# Reading a binder interface, edit by edit

A phenylalanine stands out in this site: a broad aromatic ring on a target helix, with nonpolar strand residues close by and charged residues around the edge. What should a binder place against such a surface, and what belongs at its rim?

The target is gamma-glutamylcyclotransferase from bacteria, possibly one domain of it. The binder is a small protein of three helices. All structures and outcomes here are computed, taken from a structure prediction model's view of the interface, and no experiment has confirmed them.

Target sequence: MEDLNKKKDIVGNIVNNLDNSGLSEVEKAFIQIYKPENYLIVYGTLAPGASNHSVVKHIQGKWEEGVVRGKLEKLGWGAEMGFYGFKHTTREEQEIIKAYVLCSDELVNNWYNLDAFEGNEYRRILARYELDNGETGVGYIYAVNEEKL

Starting binder sequence: SKKEEEKRKRYEKLKQILIIRVEELLEEIEEAEEFSEEEKKEFAANAAKFIKMLRKLIKKVGKKKKNLRVSLSELYFVIDMLEN

Structure prediction before any mutation:
């Protein structure tokens, strides 16, 4: 779990970052604490060894194994086979989802291309990750685009 | 519509849960020895402001002043980050 000082800063930063410069207040608050723009969380075809890993393979960084807690929702009923998207849920409904985290200073130069690759079915949002080594943090994950539901 | 009403009810419920979590965090911070009295006072003010902003989000969408906007997904995320 997050330490008490980080929880204090989350609340303080949300309250003090109330402009509309294209990022939500929540995103701005977490950027100051966790640097999520340097962390990509992957649970699908972009993962090491998976079918679309070549899309991210050129990004210099370190891949770590871990999990995210939430739920996978099936995308594209009847028209799409095997495509799922992450959603946040309540703690009681959370499932453990195998994930890989890319830590990279070069991600800031790649988000536009990743957004384009993932398309409108997904939206890039903040999520907490837990690495196999016990470390935790916050990064970006491609989740179900809530506007399409 | 039915889907919009269910989403709105869930949104309101999560706002109340988040308010409770912030109140619990305030108690925890007030009891913690690692924070100065100035830091505790500053947090109490931030917590009160945040709770006030969350309550004002009950106002209708589409007419307005700029208020705190937190998506349903962000409510789930922030609640989870503030829980133990």
């Amino acid at each position: 779990m997050e330490d008490l000082n980080k929880k204090k800063d989350i609340v303080g930063n949300i309250v003090n970052n109330l402009d509309n410069s294209g990022l939500s207040e929540v995103e701005k608050a977490f950027i100051q604490i966790y640097k999520p723009e340097n962390y990509l969380i992957v649970y699908g075809t972009l993962a090491p060894g998976a079918s679309n890993h070549s899309v991210v393979k050129h990004i210099q960084g370190k891949w770590e194994e871990g999990v995210v807690r939430g739920k996978l929702e099936k995308l594209g009923w009847g028209a799409e086979m095997g495509f799922y998207g992450f959603k946040h849920t309540t703690r009681e409904e959370q499932e453990i989802i195998k994930a890989y985290v890319l830590c990279s200073d070069e991600l800031v130069n790649n988000w536009y291309n990743l957004d384009a690759f993932e398309g409108n079915e997904y939206r890039r949002i903040l999520a907490r990750y837990e690495l196999d080594n016990g470390e935790t943090g916050v990064g970006y994950i491609y989740a179900v685009n809530e506007e399409k539901l | 519509s039915k889907k919009e009403e269910e989403k709105r009810k869930r949104y309101e419920k999560l706002k109340q849960i988040l308010i409770i979590r912030v109140e619990e965090l305030l108690e925890e911070i007030e009891e913690a020895e690692e924070f100065s009295e100035e830091e505790k006072k500053e947090f109490a003010a931030n917590a009160a402001k945040f709770i006030k902003m969350l309550r004002k989000l009950i106002k209708k969408v589409g007419k307005k002043k700029k208020n705190l906007r937190v998506s349903l997904s962000e409510l789930y995320f922030v609640i989870d980050m503030l829980e133990n």

The phenylalanine is the target's Phe30. In the starting design, Phe77 and Met81 on binder helix 3 rest against it. Each round edits the template, meaning the best design so far; the starting design is the first template.

## Round 1: Phe43→Met, Phe50→Leu, Glu74→Asn

On binder helix 2, Phe43 touches the target's Lys8 and Val11, and Phe50 touches Val11, Ile14 and Val15. On helix 3, Glu74 hydrogen-bonds to Ser24 and touches Val26, but lies near the like-charged Glu27. Might the variant with all three edits be expected to bind the target more poorly?

Prediction: No; it should bind better, by a plain margin, and it becomes the template.

Met43 keeps both neighbours, while Leu50 only grazes its old ones. Asn74 loses the bond to Ser24 and lies lightly against Val26, Glu27 and Leu126. Removing a negative charge beside Glu27 may help, though the three edits are not separated.

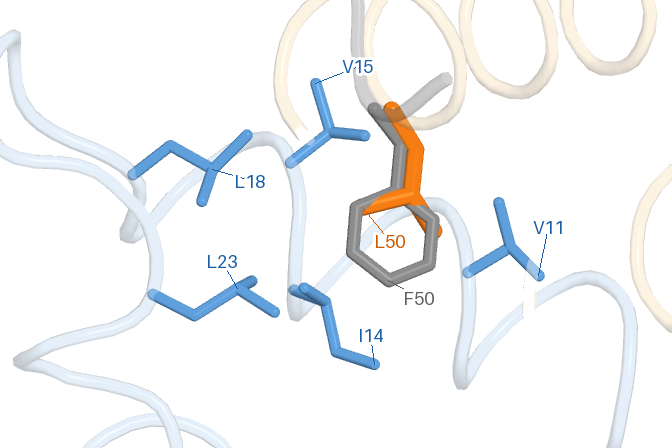
Phe50→Leu on the binder, old side chain gray and new one orange, with the target's Val11, Ile14, Val15, Leu18 and Leu23 in blue. Throughout, dashed lines are the polar contacts of just the one model drawn; the text follows the consensus of the predictions, so the two can differ.

## Round 2: Met53→Ala, Arg69→Gly, Ser73→Asp

Met53, on helix 2, touches the target's Leu18. Arg69, in the loop before helix 3, touches Ser24, and Ser73, on helix 3, touches Ile125. I wonder if you could help me understand the effect of these edits on how well the binder recognises the target.

Prediction: Recognition improves by a large margin, and the edits are carried forward.

Ala53 reaches Leu18 and Leu23, Gly69 forms a backbone-to-backbone hydrogen bond with Ser24, and Asp73 makes a salt bridge with Arg123 while still touching Ile125. Asn74 now hydrogen-bonds to Glu27. Opposite charges at Asp73 and Arg123 are a likely contributor, not a proven one.

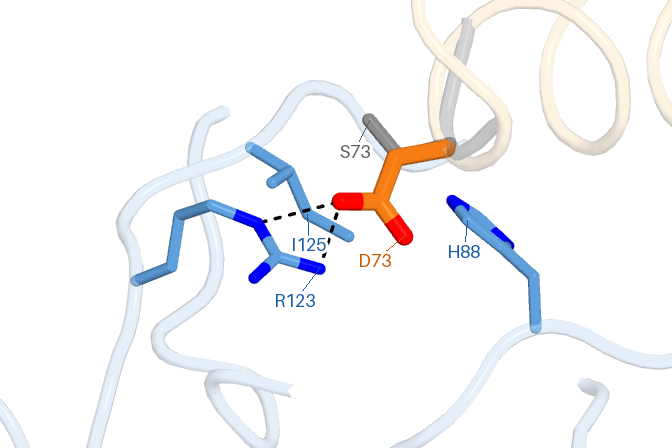
Ser73→Asp on the binder, with the target's His88, Arg123 and Ile125.

## Round 3: Leu18→Ile, Lys49→Ile, Phe77→Leu

Leu18, on helix 1, has no steady contact with the target. Lys49, on helix 2, touches Val15. Phe77 touches Phe30, Leu126, Ala127 and Val138. Assume all three edits were introduced. Is binding to the target predicted to drop?

Prediction: Yes, predicted to drop sharply; the template is unchanged.

Ile49 keeps Val15, and Leu77 keeps its neighbours and adds Arg128. Asn74 loses its bond to Glu27. Leucine's smaller, non-aromatic side chain may fill the space less well, but the contacts do not account for so large a fall.

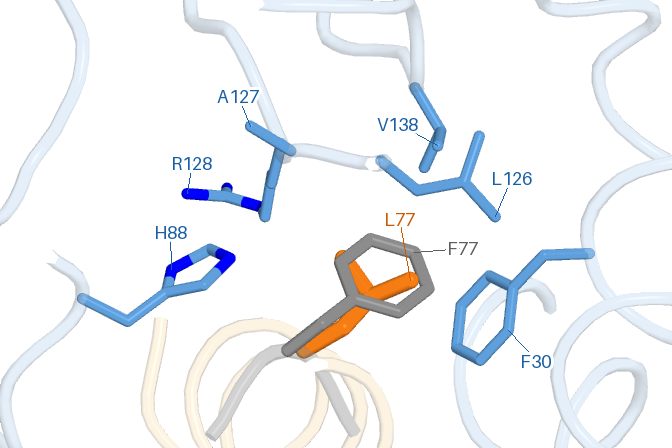
Phe77→Leu on the binder, with the target's Phe30, His88, Leu126, Ala127, Arg128 and Val138.

## Round 4: Asn46→Glu, Asp73→Phe

Asn46, on helix 2, touches the target's Val15. Asp73 holds its salt bridge with Arg123 and touches Ile125. Does this pair of edits cost us anything in binding to the target?

Prediction: Yes, much binding is lost, and the template stands.

The model offers no dependable pose, so new contacts cannot be read. Phenylalanine cannot form the salt bridge with Arg123, which may be part of the loss.

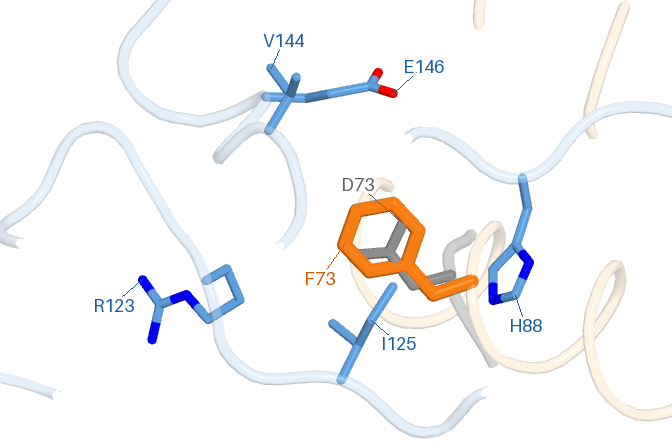
Asp73→Phe on the binder, with the target's His88, Arg123, Ile125, Val144 and Glu146.

## Round 5: Phe35→Tyr, Leu54→Met

Phe35, in the loop between helices 1 and 2, touches the target's Leu4, Asn5 and Lys8. Leu54, on helix 2, touches Leu23. Do Phe35→Tyr and Leu54→Met together help or hurt?

Prediction: Hurts, and heavily; neither edit is kept.

Tyr35 keeps its neighbours, adds Met1 and hydrogen-bonds to Asn5. Met54 still touches Leu23. Elsewhere, the binder's Leu82 loses Val11. These contacts do not explain the result.

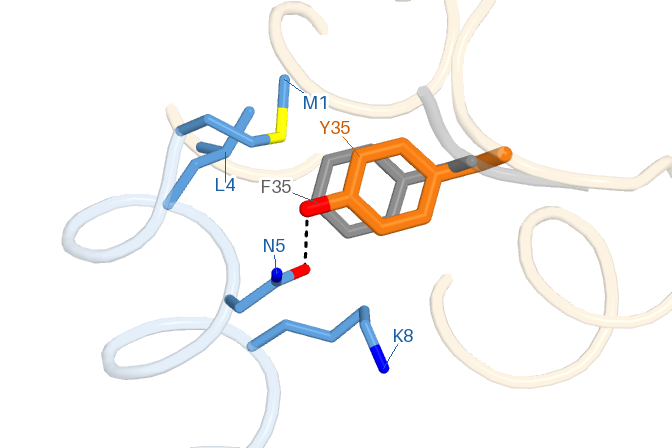
Phe35→Tyr on the binder, with the target's Met1, Leu4, Asn5 and Lys8.

## Round 6: Glu34→Arg, Ala47→Tyr, Asp80→Thr

Glu34, in the first loop, touches the target's Met1. Ala47, on helix 2, grazes Val11. Asp80, on helix 3, hydrogen-bonds to Gln94. Would the variant with these edits outcompete the template for the target?

Prediction: No, plausibly it would lose by a wide margin, so the template remains.

Arg34 finds no steady partner, Tyr47 sits more firmly on Val11, and Thr80 merely grazes Gln94. Losing that hydrogen bond may matter, but the edits arrive together.

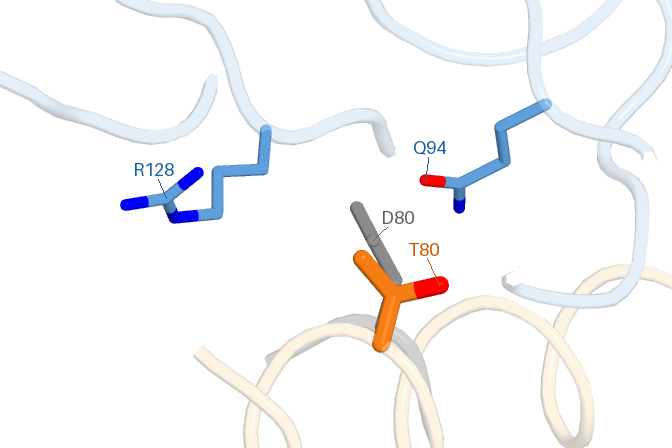
Asp80→Thr on the binder, with the target's Gln94 and Arg128.

## Round 7: Val78→Ile, Met81→Glu

Both residues sit on helix 3. Val78 touches the target's Phe30; Met81 touches Ile10, Phe30, Tyr34, Arg128 and Val138. Might the double variant be expected to bind the target more poorly?

Prediction: Yes, plainly poorer binding is expected, and the edits are dropped.

Ile78 gains Ile14 and Val26. Glu81 forms a salt bridge with Arg128 and a hydrogen bond to Tyr34, but leaves Ile10, Phe30 and Val138. A charged side chain probably suits those nonpolar neighbours less than methionine does.

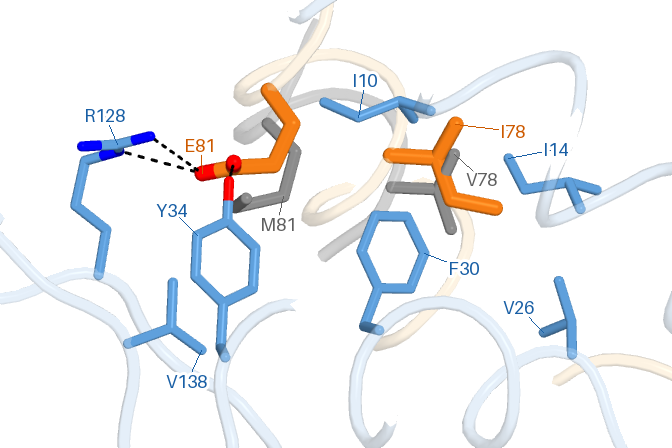
Met81→Glu and Val78→Ile on the binder, with the target's Ile10, Ile14, Val26, Phe30, Tyr34, Arg128 and Val138.

## Round 8: Asn46→Ser, Asp73→Ala, Phe77→Leu

Asn46 touches the target's Val15, Asp73 pairs with Arg123 and touches Ile125, and Phe77 touches Phe30, Leu126, Ala127 and Val138. I wonder if you could help me understand what these edits do to recognition of the target.

Prediction: Recognition suffers badly; the template holds.

Ser46 only grazes Val11, Gly12 and Val15. Ala73 keeps Ile125 without the salt bridge, and Leu77 keeps its neighbours and adds Arg128. The missing charge pair is one plausible cause among several.

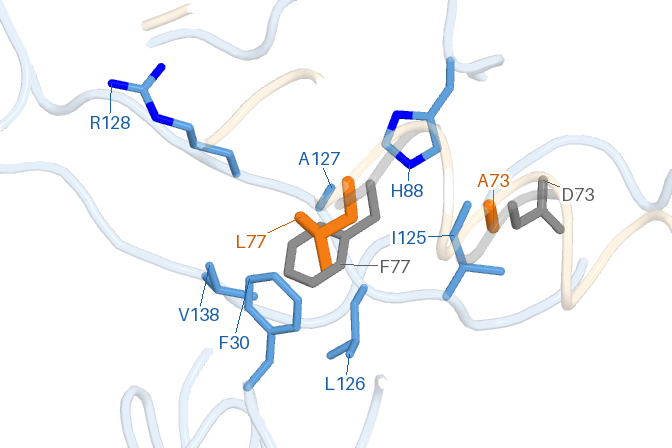
Phe77→Leu and Asp73→Ala on the binder, with the target's Phe30, His88, Ile125, Leu126, Ala127, Arg128 and Val138.

## Round 9: Leu50→Lys, Tyr76→Leu, Glu83→Asp

Leu50 grazes the target's Val11, Ile14, Val15, Leu18 and Leu23. On helix 3, Tyr76 touches His88, Thr89 and Thr90, and Glu83 touches Arg91. Assume these edits were introduced. Is binding to the target predicted to drop?

Prediction: Yes, predicted to drop by a large amount, with nothing carried forward.

No reliable pose emerges. A positive charge at position 50 would face mostly nonpolar residues, a likely but unisolated handicap.

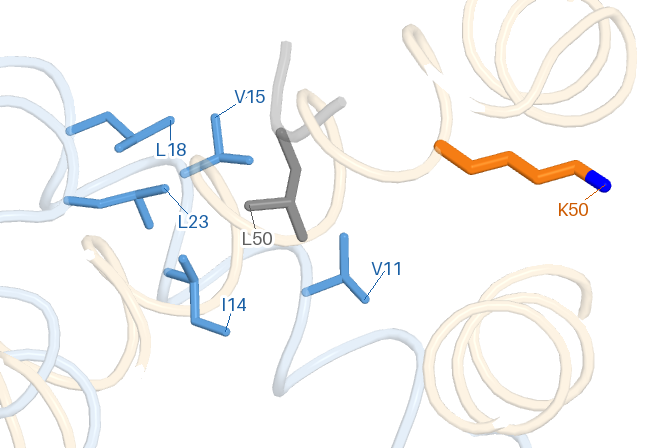
Leu50→Lys, the variant laid onto the earlier design's pose, with the target's Val11, Ile14, Val15, Leu18 and Leu23.

## Round 10: Met43→Ile, Leu50→Ile, Phe77→Tyr

Met43 touches the target's Lys8 and Val11, Leu50 grazes the nonpolar group from Val11 to Leu23, and Phe77 touches Phe30, Leu126, Ala127 and Val138. Does this set of edits cost us anything in binding to the target?

Prediction: Yes, a great deal of binding is lost; the template persists.

The predicted pose is too uncertain to interpret. These are modest changes in shape and polarity, and no contacts show which one matters.

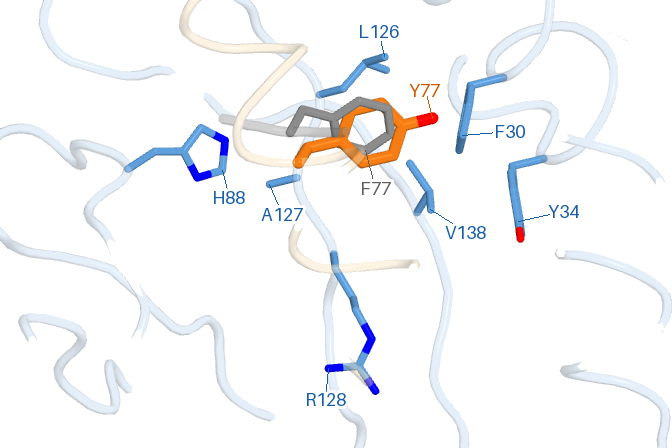
Phe77→Tyr on the binder, with the target's Phe30, Tyr34, His88, Leu126, Ala127, Arg128 and Val138.

## Round 11: Phe35→Lys, Gly69→Glu, Val70→Ala

Phe35 touches the target's Leu4, Asn5 and Lys8. Gly69 shares its backbone hydrogen bond with Ser24, and its loop neighbour Val70 grazes Leu23 and Val26. Do these edits together help or hurt?

Prediction: Hurts, by a large margin, leaving the template in place.

Again the pose cannot be trusted. Lys35 would bring positive charge towards the target's Lys8, a possible source of repulsion.

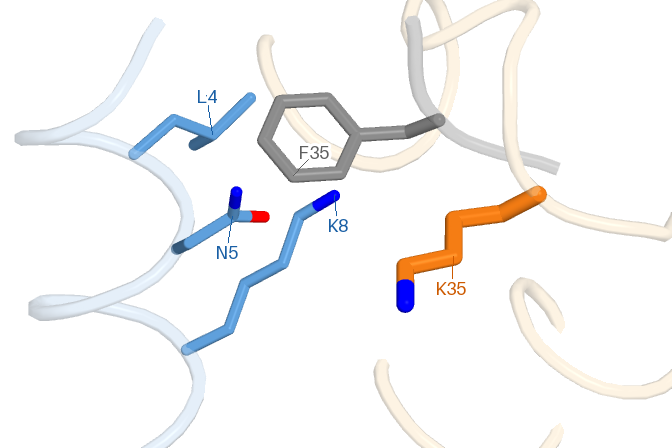
Phe35→Lys on the binder, with the target's Leu4, Asn5 and Lys8.

## Round 12: Val70→Trp, Asn84→Lys

Val70 grazes the target's Leu23 and Val26. Asn84, at the binder's end, touches Arg128. Would the double variant outcompete the template for the target?

Prediction: No, plausibly it would lose heavily, and the template survives.

Trp70 touches Ile14, Glu25 and Val26 and hydrogen-bonds to Glu25. Lys84 grazes Met1, Lys7 and Arg91, while Ala53 and Leu54 both lose Leu23. Lysine near Lys7 and Arg91 puts like charges together, which may contribute.

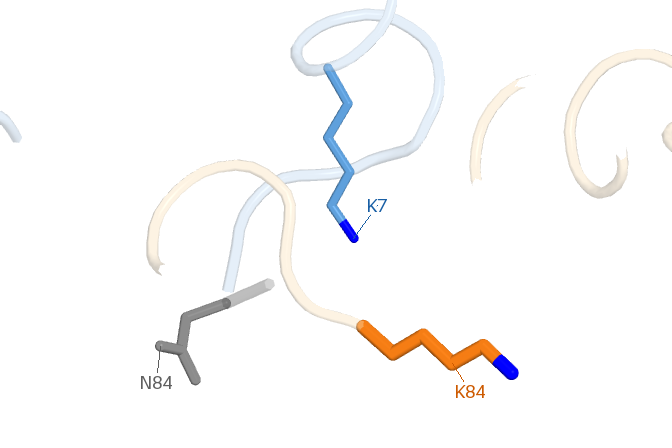
Asn84→Lys, the old binder laid onto the new pose, with the target's Lys7.

## Round 13: Gly69→Tyr, Glu83→Gln

Gly69 shares a backbone hydrogen bond with the target's Ser24, and Glu83 touches Arg91. Might this variant be expected to bind the target more poorly?

Prediction: Yes, much poorer binding is expected; both edits are set aside.

Tyr69 has no steady contact and the backbone bond is gone. Gln83 still touches Arg91, without the negative charge. The lost backbone bond is a reasonable suspect.

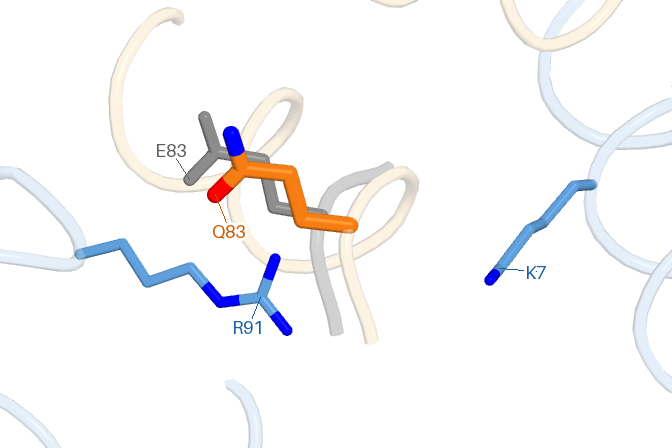
Glu83→Gln on the binder, with the target's Lys7 and Arg91.

## Round 14: Glu12→Ile, Ile17→Arg

Both residues are on helix 1. Glu12 has no steady contact with the target; Ile17 grazes Thr90. I wonder if you could help me understand how these edits affect recognition of the target.

Prediction: Recognition improves plainly, and the pair joins the template.

Ile12 still has no steady contact. Arg17 touches Thr90 and forms a salt bridge with Glu92, while Gly69 gains a second backbone bond, to Leu23. The new opposite-charge pair is the likeliest visible reason.

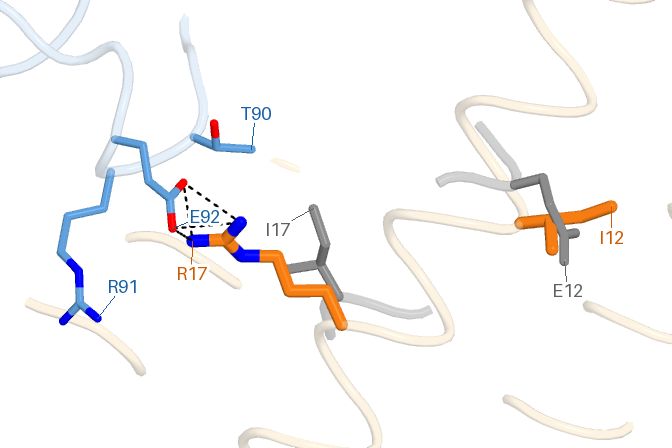
Ile17→Arg and Glu12→Ile on the binder, with the target's Thr90, Arg91 and Glu92.

## Round 15: Leu25→Met, Gly69→Ala

Leu25, on helix 1, touches the target's Lys7. Gly69 shares backbone hydrogen bonds with Leu23 and Ser24. Assume both edits were introduced. Is binding to the target predicted to drop?

Prediction: Yes, predicted to drop far; the template does not move.

Met25 keeps Lys7 and adds Val11. Ala69 loses both backbone bonds and only grazes Glu147. That loss may outweigh the gain at Met25.

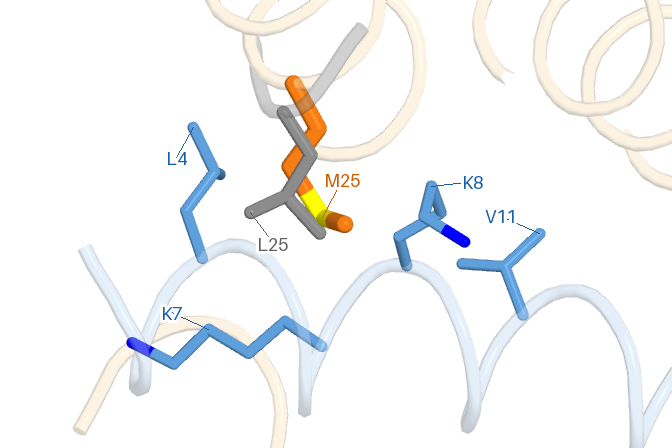
Leu25→Met on the binder, with the target's Leu4, Lys7, Lys8 and Val11.

## Round 16: Glu34→Leu, Met43→Gln

Glu34 grazes the target's Leu4, and Met43 touches Lys8 and Val11. Does this pair of edits cost us anything in binding to the target?

Prediction: Yes, a plain loss of binding, so the template is retained.

Leu34 grazes Met1 instead. Gln43 keeps Lys8 but leaves Val11, perhaps because its polar side chain suits that nonpolar neighbour less.

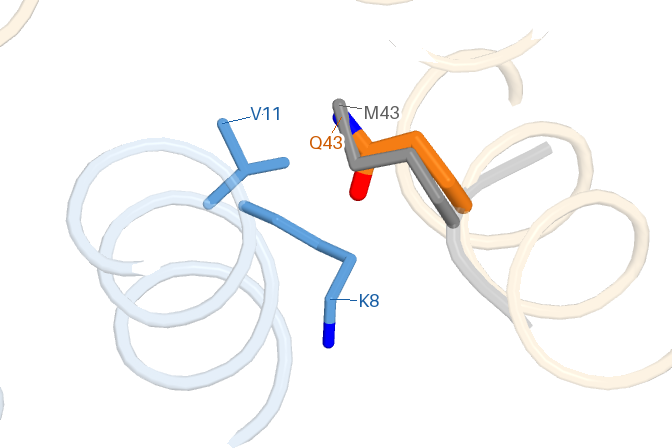
Met43→Gln on the binder, with the target's Lys8 and Val11.

## Round 17: Arg17→Phe, Asn46→His, Ser71→Val

Arg17 touches the target's Thr90 and pairs with Glu92. Asn46 touches Val15, and Ser71, in the loop before helix 3, grazes Arg123. Do these edits together help or hurt?

Prediction: Hurts, again by a large margin; none is adopted.

Phe17 and Val71 have no steady contact, though His46 touches Gly12 and Val15. Gly69 loses its backbone bonds to Leu23 and Ser24. Losing the charge pair with Glu92 may contribute.

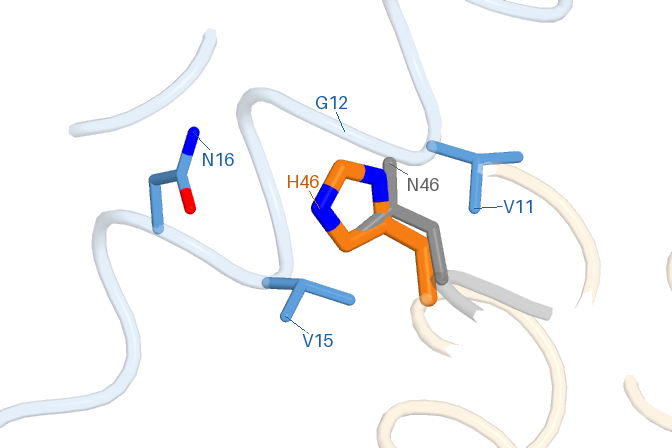
Asn46→His on the binder, with the target's Val11, Gly12, Val15 and Asn16.

## The final design

The overall best is the template formed in round 14, predicted to bind far better than the starting design.

Final binder sequence: SKKEEEKRKRYIKLKQRLIIRVEELLEEIEEAEEFSEEEKKEMAANAAKLIKALRKLIKKVGKKKKNLGVSLDNLYFVIDMLEN

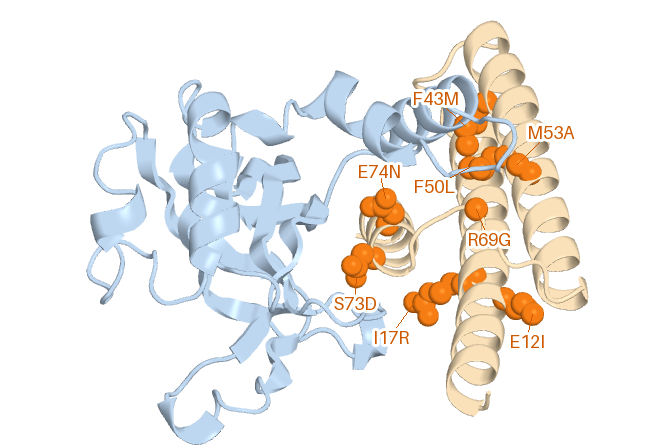
The whole final complex, target pale blue and binder pale orange, with the side chains that differ from the start as orange spheres.

## What this target wants from a binder

The predictions favor a nonpolar centre with matched charges at its rim. Around the target's Phe30, binder positions 77 and 81 carry the centre. Phenylalanine at 77 is never bettered by leucine or tyrosine, and methionine at 81 outperforms glutamate in a paired edit. Along the target's first helix, methionine at 43 and leucine at 50 are the favored choices, while phenylalanine at 35 outlasts tyrosine and lysine.

At the rim, aspartate at 73 suits the target's Arg123, and arginine at 17 suits Glu92. Asparagine at 74 can hydrogen-bond to Glu27 without adding a like charge. Glycine at 69 keeps backbone bonding to the target's loop; glutamate, tyrosine and alanine there all accompany large predicted losses.

Avoid placing charge against the nonpolar centre, removing the rim's charge pairs, or adding a side chain at 69. Hold these lessons loosely: every round combines edits, so no single position's effect is isolated, and several losses, above all the one with tyrosine at 35, go unexplained by the contacts.